# Substitutions in an antibody Fv against a Natrinema RiPP protein

The target was the CGCGG family rSAM-modified RiPP protein from Natrinema.

Target sequence: MSETASDVEPVTRRDHEASWSANLEGPEHAANRELVVEQAKDAIDATATGFHVNLVTHGEHGRPESYLWEELEAAFEGVRLEYVDRCGCGGHVTRAHVGDD

Starting heavy chain (HC) and light chain (LC), each numbered sequentially: VH: DVQLQESGPSLVKPSQTLSLTCSVTGDSRRRRQYSWIRKFPGNRLEYMGYVYSKGETYYNPSLKSRISITRDTSKNQYYLDLNSVTTEDTATYYCANGRGDYWGQGTLVTVSA VL: DIVLTQSPATLSVTPGNSVSLSCRASQSVSSYLHWYQQKSHESPRLLIKFASILESGIPSRFSGSGSGTDFTLSINSVETEDFGMYFCQQSLNRNSTFGGGTKLEIK

Here is the predicted structure of the unmutated complex.
Amino acid sequence: MSETASDVEPVTRRDHEASWSANLEGPEHAANRELVVEQAKDAIDATATGFHVNLVTHGEHGRPESYLWEELEAAFEGVRLEYVDRCGCGGHVTRAHVGDD
Amino acid sequence: DVQLQESGPSLVKPSQTLSLTCSVTGDSRRRRQYSWIRKFPGNRLEYMGYVYSKGETYYNPSLKSRISITRDTSKNQYYLDLNSVTTEDTATYYCANGRGDYWGQGTLVTVSA
Amino acid sequence: DIVLTQSPATLSVTPGNSVSLSCRASQSVSSYLHWYQQKSHESPRLLIKFASILESGIPSRFSGSGSGTDFTLSINSVETEDFGMYFCQQSLNRNSTFGGGTKLEIK
Repeated sequence: MSETASDVEPVTRRDHEASWSANLEGPEHAANRELVVEQAKDAIDATATGFHVNLVTHGEHGRPESYLWEELEAAFEGVRLEYVDRCGCGGHVTRAHVGDD
Repeated sequence: DVQLQESGPSLVKPSQTLSLTCSVTGDSRRRRQYSWIRKFPGNRLEYMGYVYSKGETYYNPSLKSRISITRDTSKNQYYLDLNSVTTEDTATYYCANGRGDYWGQGTLVTVSA
Repeated sequence: DIVLTQSPATLSVTPGNSVSLSCRASQSVSSYLHWYQQKSHESPRLLIKFASILESGIPSRFSGSGSGTDFTLSINSVETEDFGMYFCQQSLNRNSTFGGGTKLEIK
């Protein structure tokens, strides 16, 4: 697998017609867990049905299952979440598989 | 490829509930968040809130006690209810997707006795 | 709330000349700043997202720059269809806000 950090992009308003990795480890995310949650939702919303997005989050926020996954499941119907692994950067990677709502 | 259309009354009396519908047509597979925005006389824009397709919402704190945004995914429609309106709620109301690349035409709602 | 202050309020320009519009945020919004155009009796149209990324279908005479608190929309060689209102919007948080707008009008 290509290193997640090498393919990581900032969350943007562009659509992704392929699977990608979203950077939620920026300086603005470090002290702002609410921003991480909101931008994780934006990343999923930007991802075409049938693809996934890897959500790369700071280790300092703890495991994403504890604070992030409930929020994503509350926002989206057709999304399946899996924990992939810690990235080489020390963060956590959640893979969100985007399905039909 | 996505089109949004607002509909609802153009005149509402003070103290009543303003109710608007946003109808979404076209390919909306990647558009799961929809927002309401209003433009007051004098060109001031106010973000009102959003809803995701599963029903999660966020509301502007200035409106929190009066606003409700809901949806009917089978009709691909999104609704705004604003309770207890006053003349200060007179505005053009827009629906938009969360990214802001698609907007409805807007509908002017006048609140007047 | 993060306040966005746009200046000038009105900008008069002869078609063919270039202009710059300013948007200043009361606190850093990083690059989460977007620009919209709104002509009379039309809905807003997204021009620039994330400070500098041109939206698909927008003419290349539009460009954006800035980060943090100071942002600029530039229009190189203004055309007659460019007249109207221009708004900035921040999306750093869920309580998104808009600037007060700059009216671009014919001189």

All structures, and the effects of all substitutions, were computed rather than measured.

## Step 1: HC Y to V at position 52

This substitution was predicted to impair binding severely. HC Y52, in CDR-H2, had rested against target K41, A75 and F76. Valine may have been too short to span that patch, and the variant could not be placed reliably.

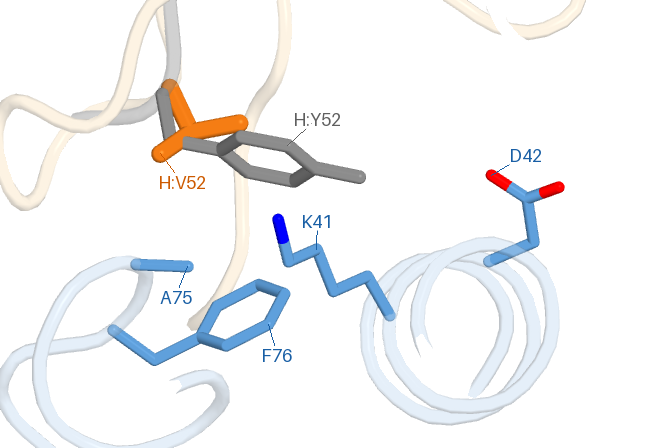
HC Y to V at position 52, overlaid on the earlier pose, with the old side chain gray, the new one orange, and target K41, D42, A75 and F76 blue. In every panel, a dashed line is a polar contact in that particular model; the discussion ignores those that don't recur across predictions.

## Step 2: HC R to K at position 29

Predicted binding strength persisted at about the same level. HC R29 had grazed target T49, whereas lysine hydrogen-bonded to it through its own backbone. The pose shifted, with gains and losses elsewhere apparently balancing. The substitution was not kept.

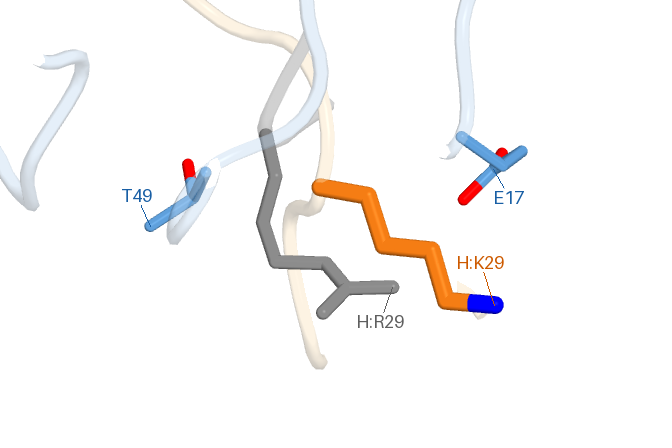
HC R to K at position 29, with target E17 and T49.

## Step 3: HC K to V at position 54

Against the best design so far, this variant ranked far lower for predicted binding. HC K54 had lain along target A74 to E77, hydrogen-bonding to the backbone of E73 and A75. Valine lacks that reach and polar tip, which may explain why no dependable pose emerged.

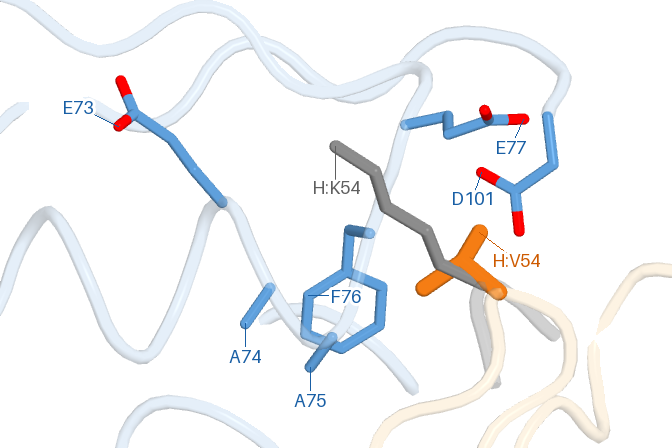
HC K to V at position 54, with target E73 to E77.

## Step 4: HC Y to L at position 52

Leucine was predicted to weaken binding greatly. The complex became uncertain, suggesting that hydrophobic bulk alone could not replace tyrosine against target K41, A75 and F76.

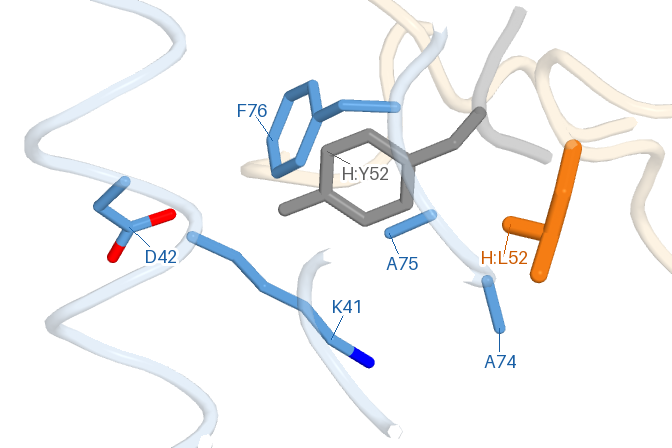
HC Y to L at position 52, with target K41, A75 and F76.

## Step 5: LC R to N at position 94

Predicted binding strength shrank. LC R94, in CDR-L3, had formed salt bridges with target E34 and E38. The shorter, neutral asparagine held no stable contact, suggesting that this acidic helix favored a long, positive partner.

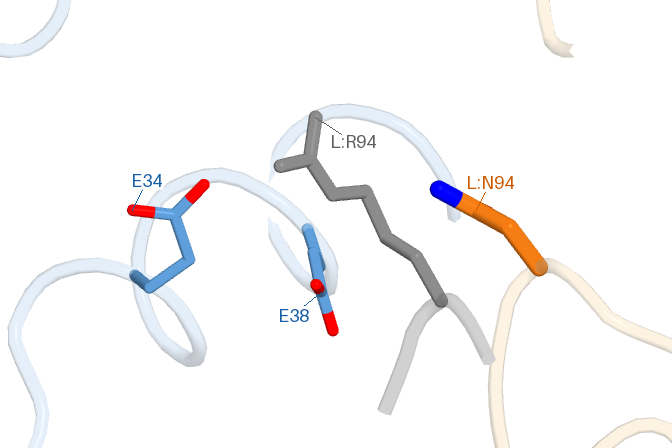
LC R to N at position 94, with target E34 and E38.

## Step 6: HC R to P at position 30 and HC S to K at position 53

The pair ranked far below the best design so far for predicted binding. HC R30 had formed salt bridges with target D15 and E17, and HC S53 had hydrogen-bonded to target D101. No reliable pose remained. Proline removed a charge and may have distorted CDR-H1, while lysine added bulk, but their effects were not separated.

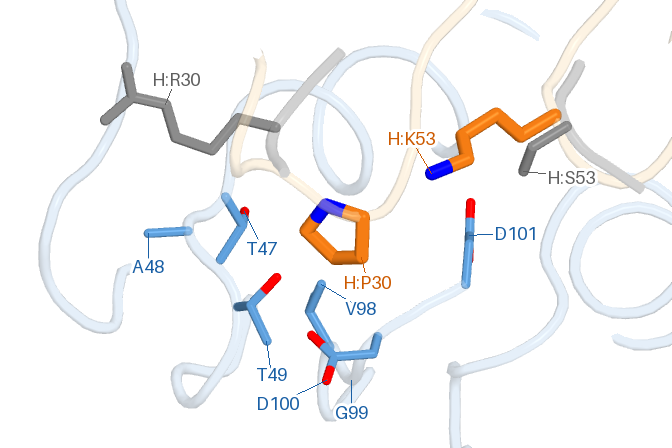
HC R to P at position 30 and S to K at position 53, overlaid on the earlier pose, with target T47 to T49 and V98 to D101.

## Step 7: HC Y to G at position 52

Glycine was predicted to impair binding sharply. It left no side chain to cover target K41, A75 and F76 and, like valine and leucine, gave no trustworthy placement.

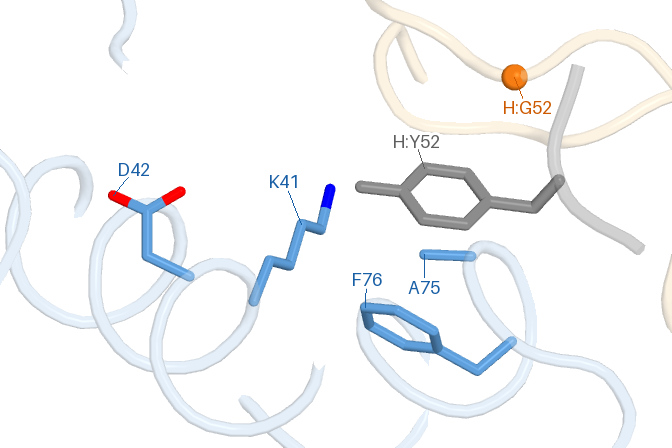
HC Y to G at position 52, with target K41, D42, A75 and F76.

## Step 8: HC E to R at position 56 and LC Y to L at position 32

Modelled binding strength fell steeply. HC E56 had formed a salt bridge with target K41, despite lying near E71, and LC Y32 had hydrogen-bonded to target E28 and Q39. The variant's pose was unresolved. Repulsion from target K41, loss of the tyrosine's hydrogen bonds, or both could have been responsible.

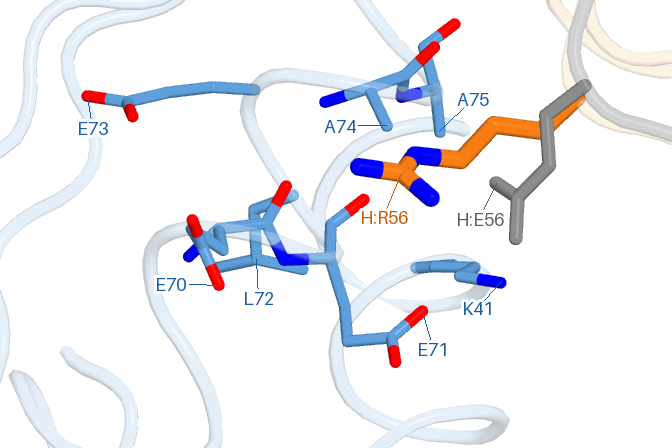
HC E to R at position 56, overlaid on the earlier pose, with target K41 and E70 to A75.

## Step 9: HC R to K at position 31 and HC Y to R at position 52

This variant ranked about level with the best design so far for predicted binding. In a shifted pose, HC K31 lacked the earlier salt bridge to target D15, while HC R52 still touched target A75 and formed a salt bridge with D45. Arginine's length and polar end may have let it stand in for tyrosine, although it was not tested alone. The starting design was retained.

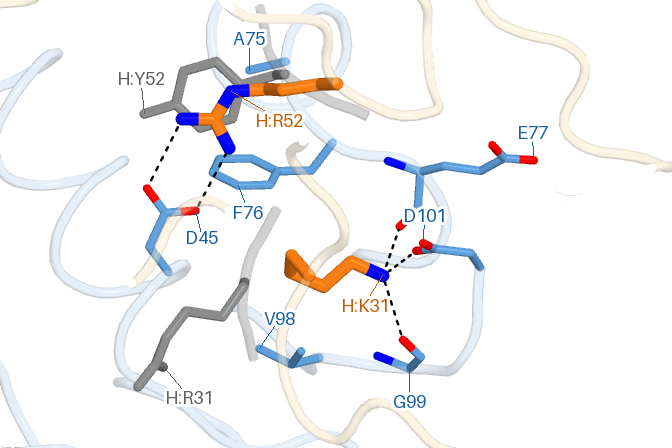
HC Y to R at position 52 and R to K at position 31, with target D45, A75, F76 and D101.

## Step 10: HC Y to V at position 50 and LC S to F at position 30

Together, these substitutions were predicted to improve binding greatly. LC S30 had only brushed target E28, whereas phenylalanine lay against P27 and E28. HC V50 gave up the tyrosine's hydrogen bond to target E38. Elsewhere, HC Q33 gained a hydrogen bond to target D42, and HC R32 and S53 lost contacts with target D101.

Aromatic rings pack well against proline, and the smaller valine may have let the HC settle differently, but neither substitution was isolated. Both were carried forward.

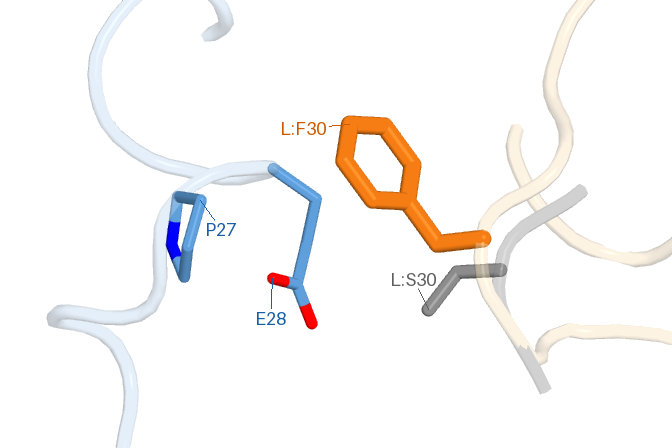
LC S to F at position 30, with target P27 and E28.

## Step 11: HC R to E at position 99

Predicted binding strength declined from that of the step 10 design. HC R99, in CDR-H3, had leaned on target R13 and formed a salt bridge with D15. Glutamate made a backbone hydrogen bond to target R13 but brought negative charge near D15 and D45, which likely repelled it.

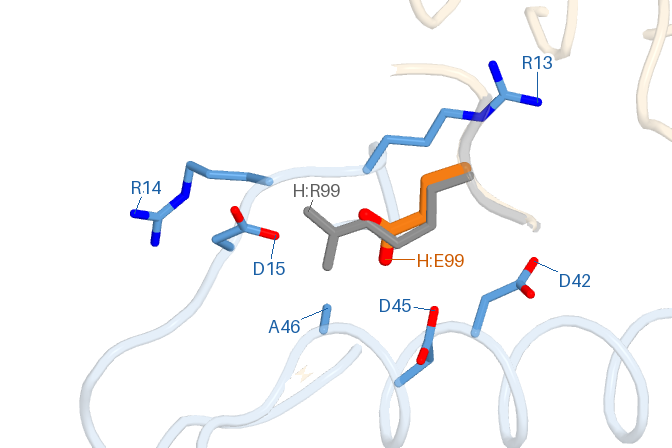
HC R to E at position 99, with target R13, D15 and D45.

## Step 12: HC R to A at position 31 and LC Y to W at position 32

Compared with the best design so far, the pair ranked much lower for predicted binding. HC R31 had only skimmed target D45 and D101, and alanine made no lasting contact. LC W32 lay against target E9 and P10 in a shifted pose, without the tyrosine's hydrogen bonds to E28 and Q39. The larger ring may not have fitted the old site, though the alanine could also have contributed.

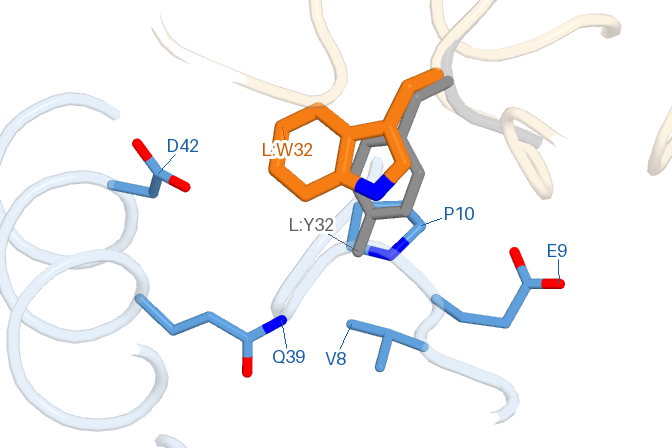
LC Y to W at position 32, with the old binder overlaid on the new pose, and target E9, P10 and Q39.

## Step 13: LC Y to A at position 32

Alanine was predicted to impair binding. The packing and hydrogen bonds with target E28 and Q39 disappeared, and LC F30 lost touch with target P27. Made alone, this substitution gave more direct evidence that the tyrosine contributed.

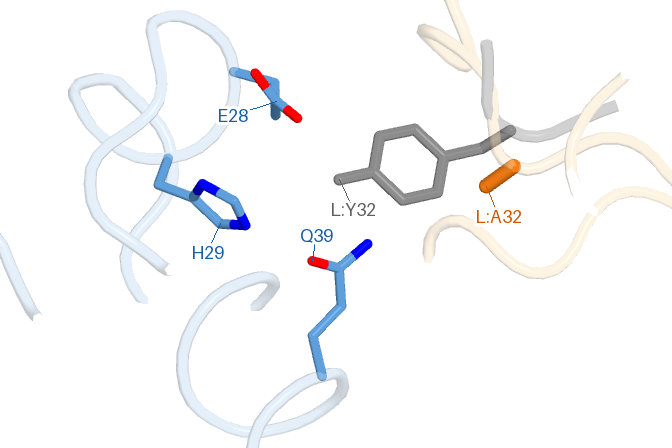
LC Y to A at position 32, with target E28, H29 and Q39.

## Step 14: HC Y to F at position 52 and LC F to L at position 30

Computed binding strength dropped sharply. HC F52 still covered target K41, A75 and F76. LC L30 reached target E28 but not P27, and LC Y32 stopped packing against E28. The missing HC hydroxyl or LC ring may have mattered, but these modest contact changes did not explain so large a drop.

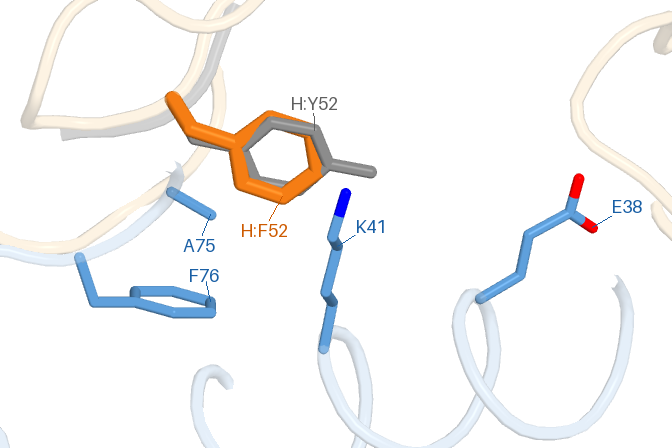
HC Y to F at position 52, with target E38, K41, A75 and F76.

## Step 15: HC R to F at position 99

This variant ranked above the best design so far for predicted binding. Phenylalanine gave up arginine's salt bridge to target D15 and hydrogen bond to the R13 backbone, but nestled against R13, D42, D45 and A46. HC R32 also gained packing against target D45, while LC F30 slipped off target P27. Broader packing by a neutral ring apparently outweighed the lost charge pair. The substitution was carried forward.

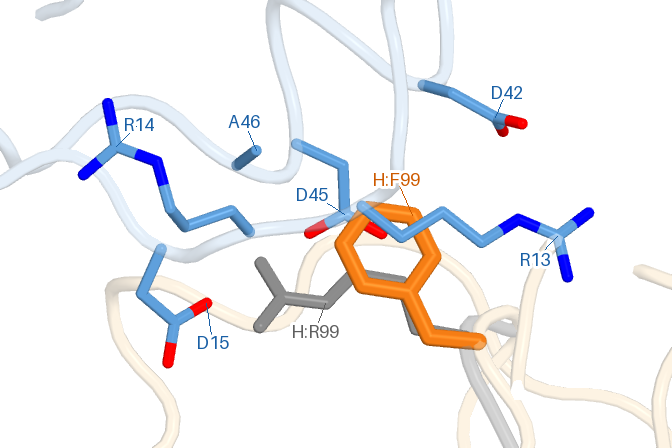
HC R to F at position 99, with target R13, D15, D42, D45 and A46.

## Step 16: LC R to E at position 94

This charge reversal was predicted to damage binding severely. LC R94 had formed a salt bridge with target E38, despite lying near K41. Glutamate gave no credible pose, plausibly because target E34 and E38 repelled it, and it was not kept.

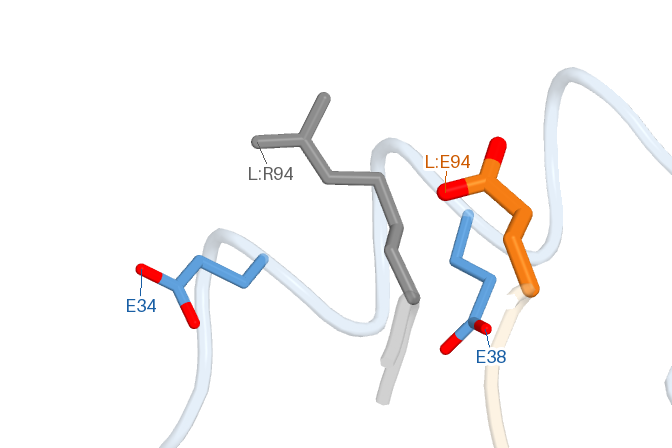
LC R to E at position 94, with target E34 and E38.

## The resulting design

The best design overall came from step 15 and ranked far above the start for predicted binding, with a confidently modelled interface. It carried HC Y to V at position 50, HC R to F at position 99 and LC S to F at position 30.

Final sequences: VH: DVQLQESGPSLVKPSQTLSLTCSVTGDSRRRRQYSWIRKFPGNRLEYMGVVYSKGETYYNPSLKSRISITRDTSKNQYYLDLNSVTTEDTATYYCANGFGDYWGQGTLVTVSA VL: DIVLTQSPATLSVTPGNSVSLSCRASQSVFSYLHWYQQKSHESPRLLIKFASILESGIPSRFSGSGSGTDFTLSINSVETEDFGMYFCQQSLNRNSTFGGGTKLEIK

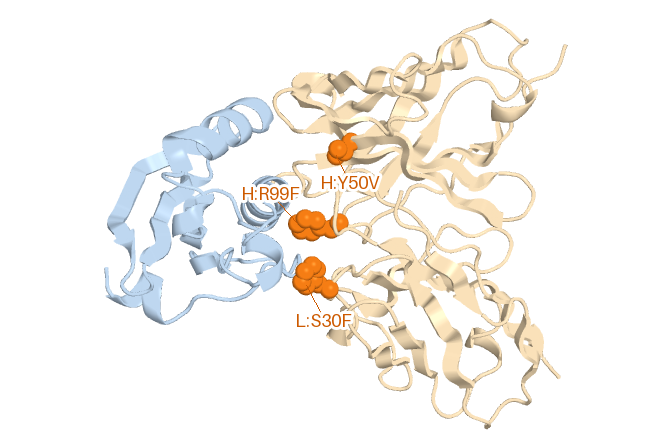
The final complex, with the target pale blue, the binder pale orange and side chains that differ from the start as orange spheres.

## What the predictions favored

On the HC, the predictions favored a long side chain with a polar end at position 52. In the final model, tyrosine there covered target K41, A75 and F76 and hydrogen-bonded to E38. They also favored lysine at HC 54, along target E73 to E77, and phenylalanine at HC 99, against target R13, D42, D45 and A46. HC R30, R31 and R32 paired with acidic target residues, and HC E56 with target K41, though none was tested alone.

On the LC, they favored tyrosine at position 32, hydrogen-bonding to target E28 and Q39, and arginine at position 94, facing target E38. Phenylalanine at LC 30 and valine at HC 50 were supported as a pair.

The predictions argued against glycine or aliphatic residues at HC 52, valine at HC 54, and short, neutral replacements at LC 32 or LC 94. They also disfavored negative charge at HC 99 or LC 94, where the target already presented acidic side chains.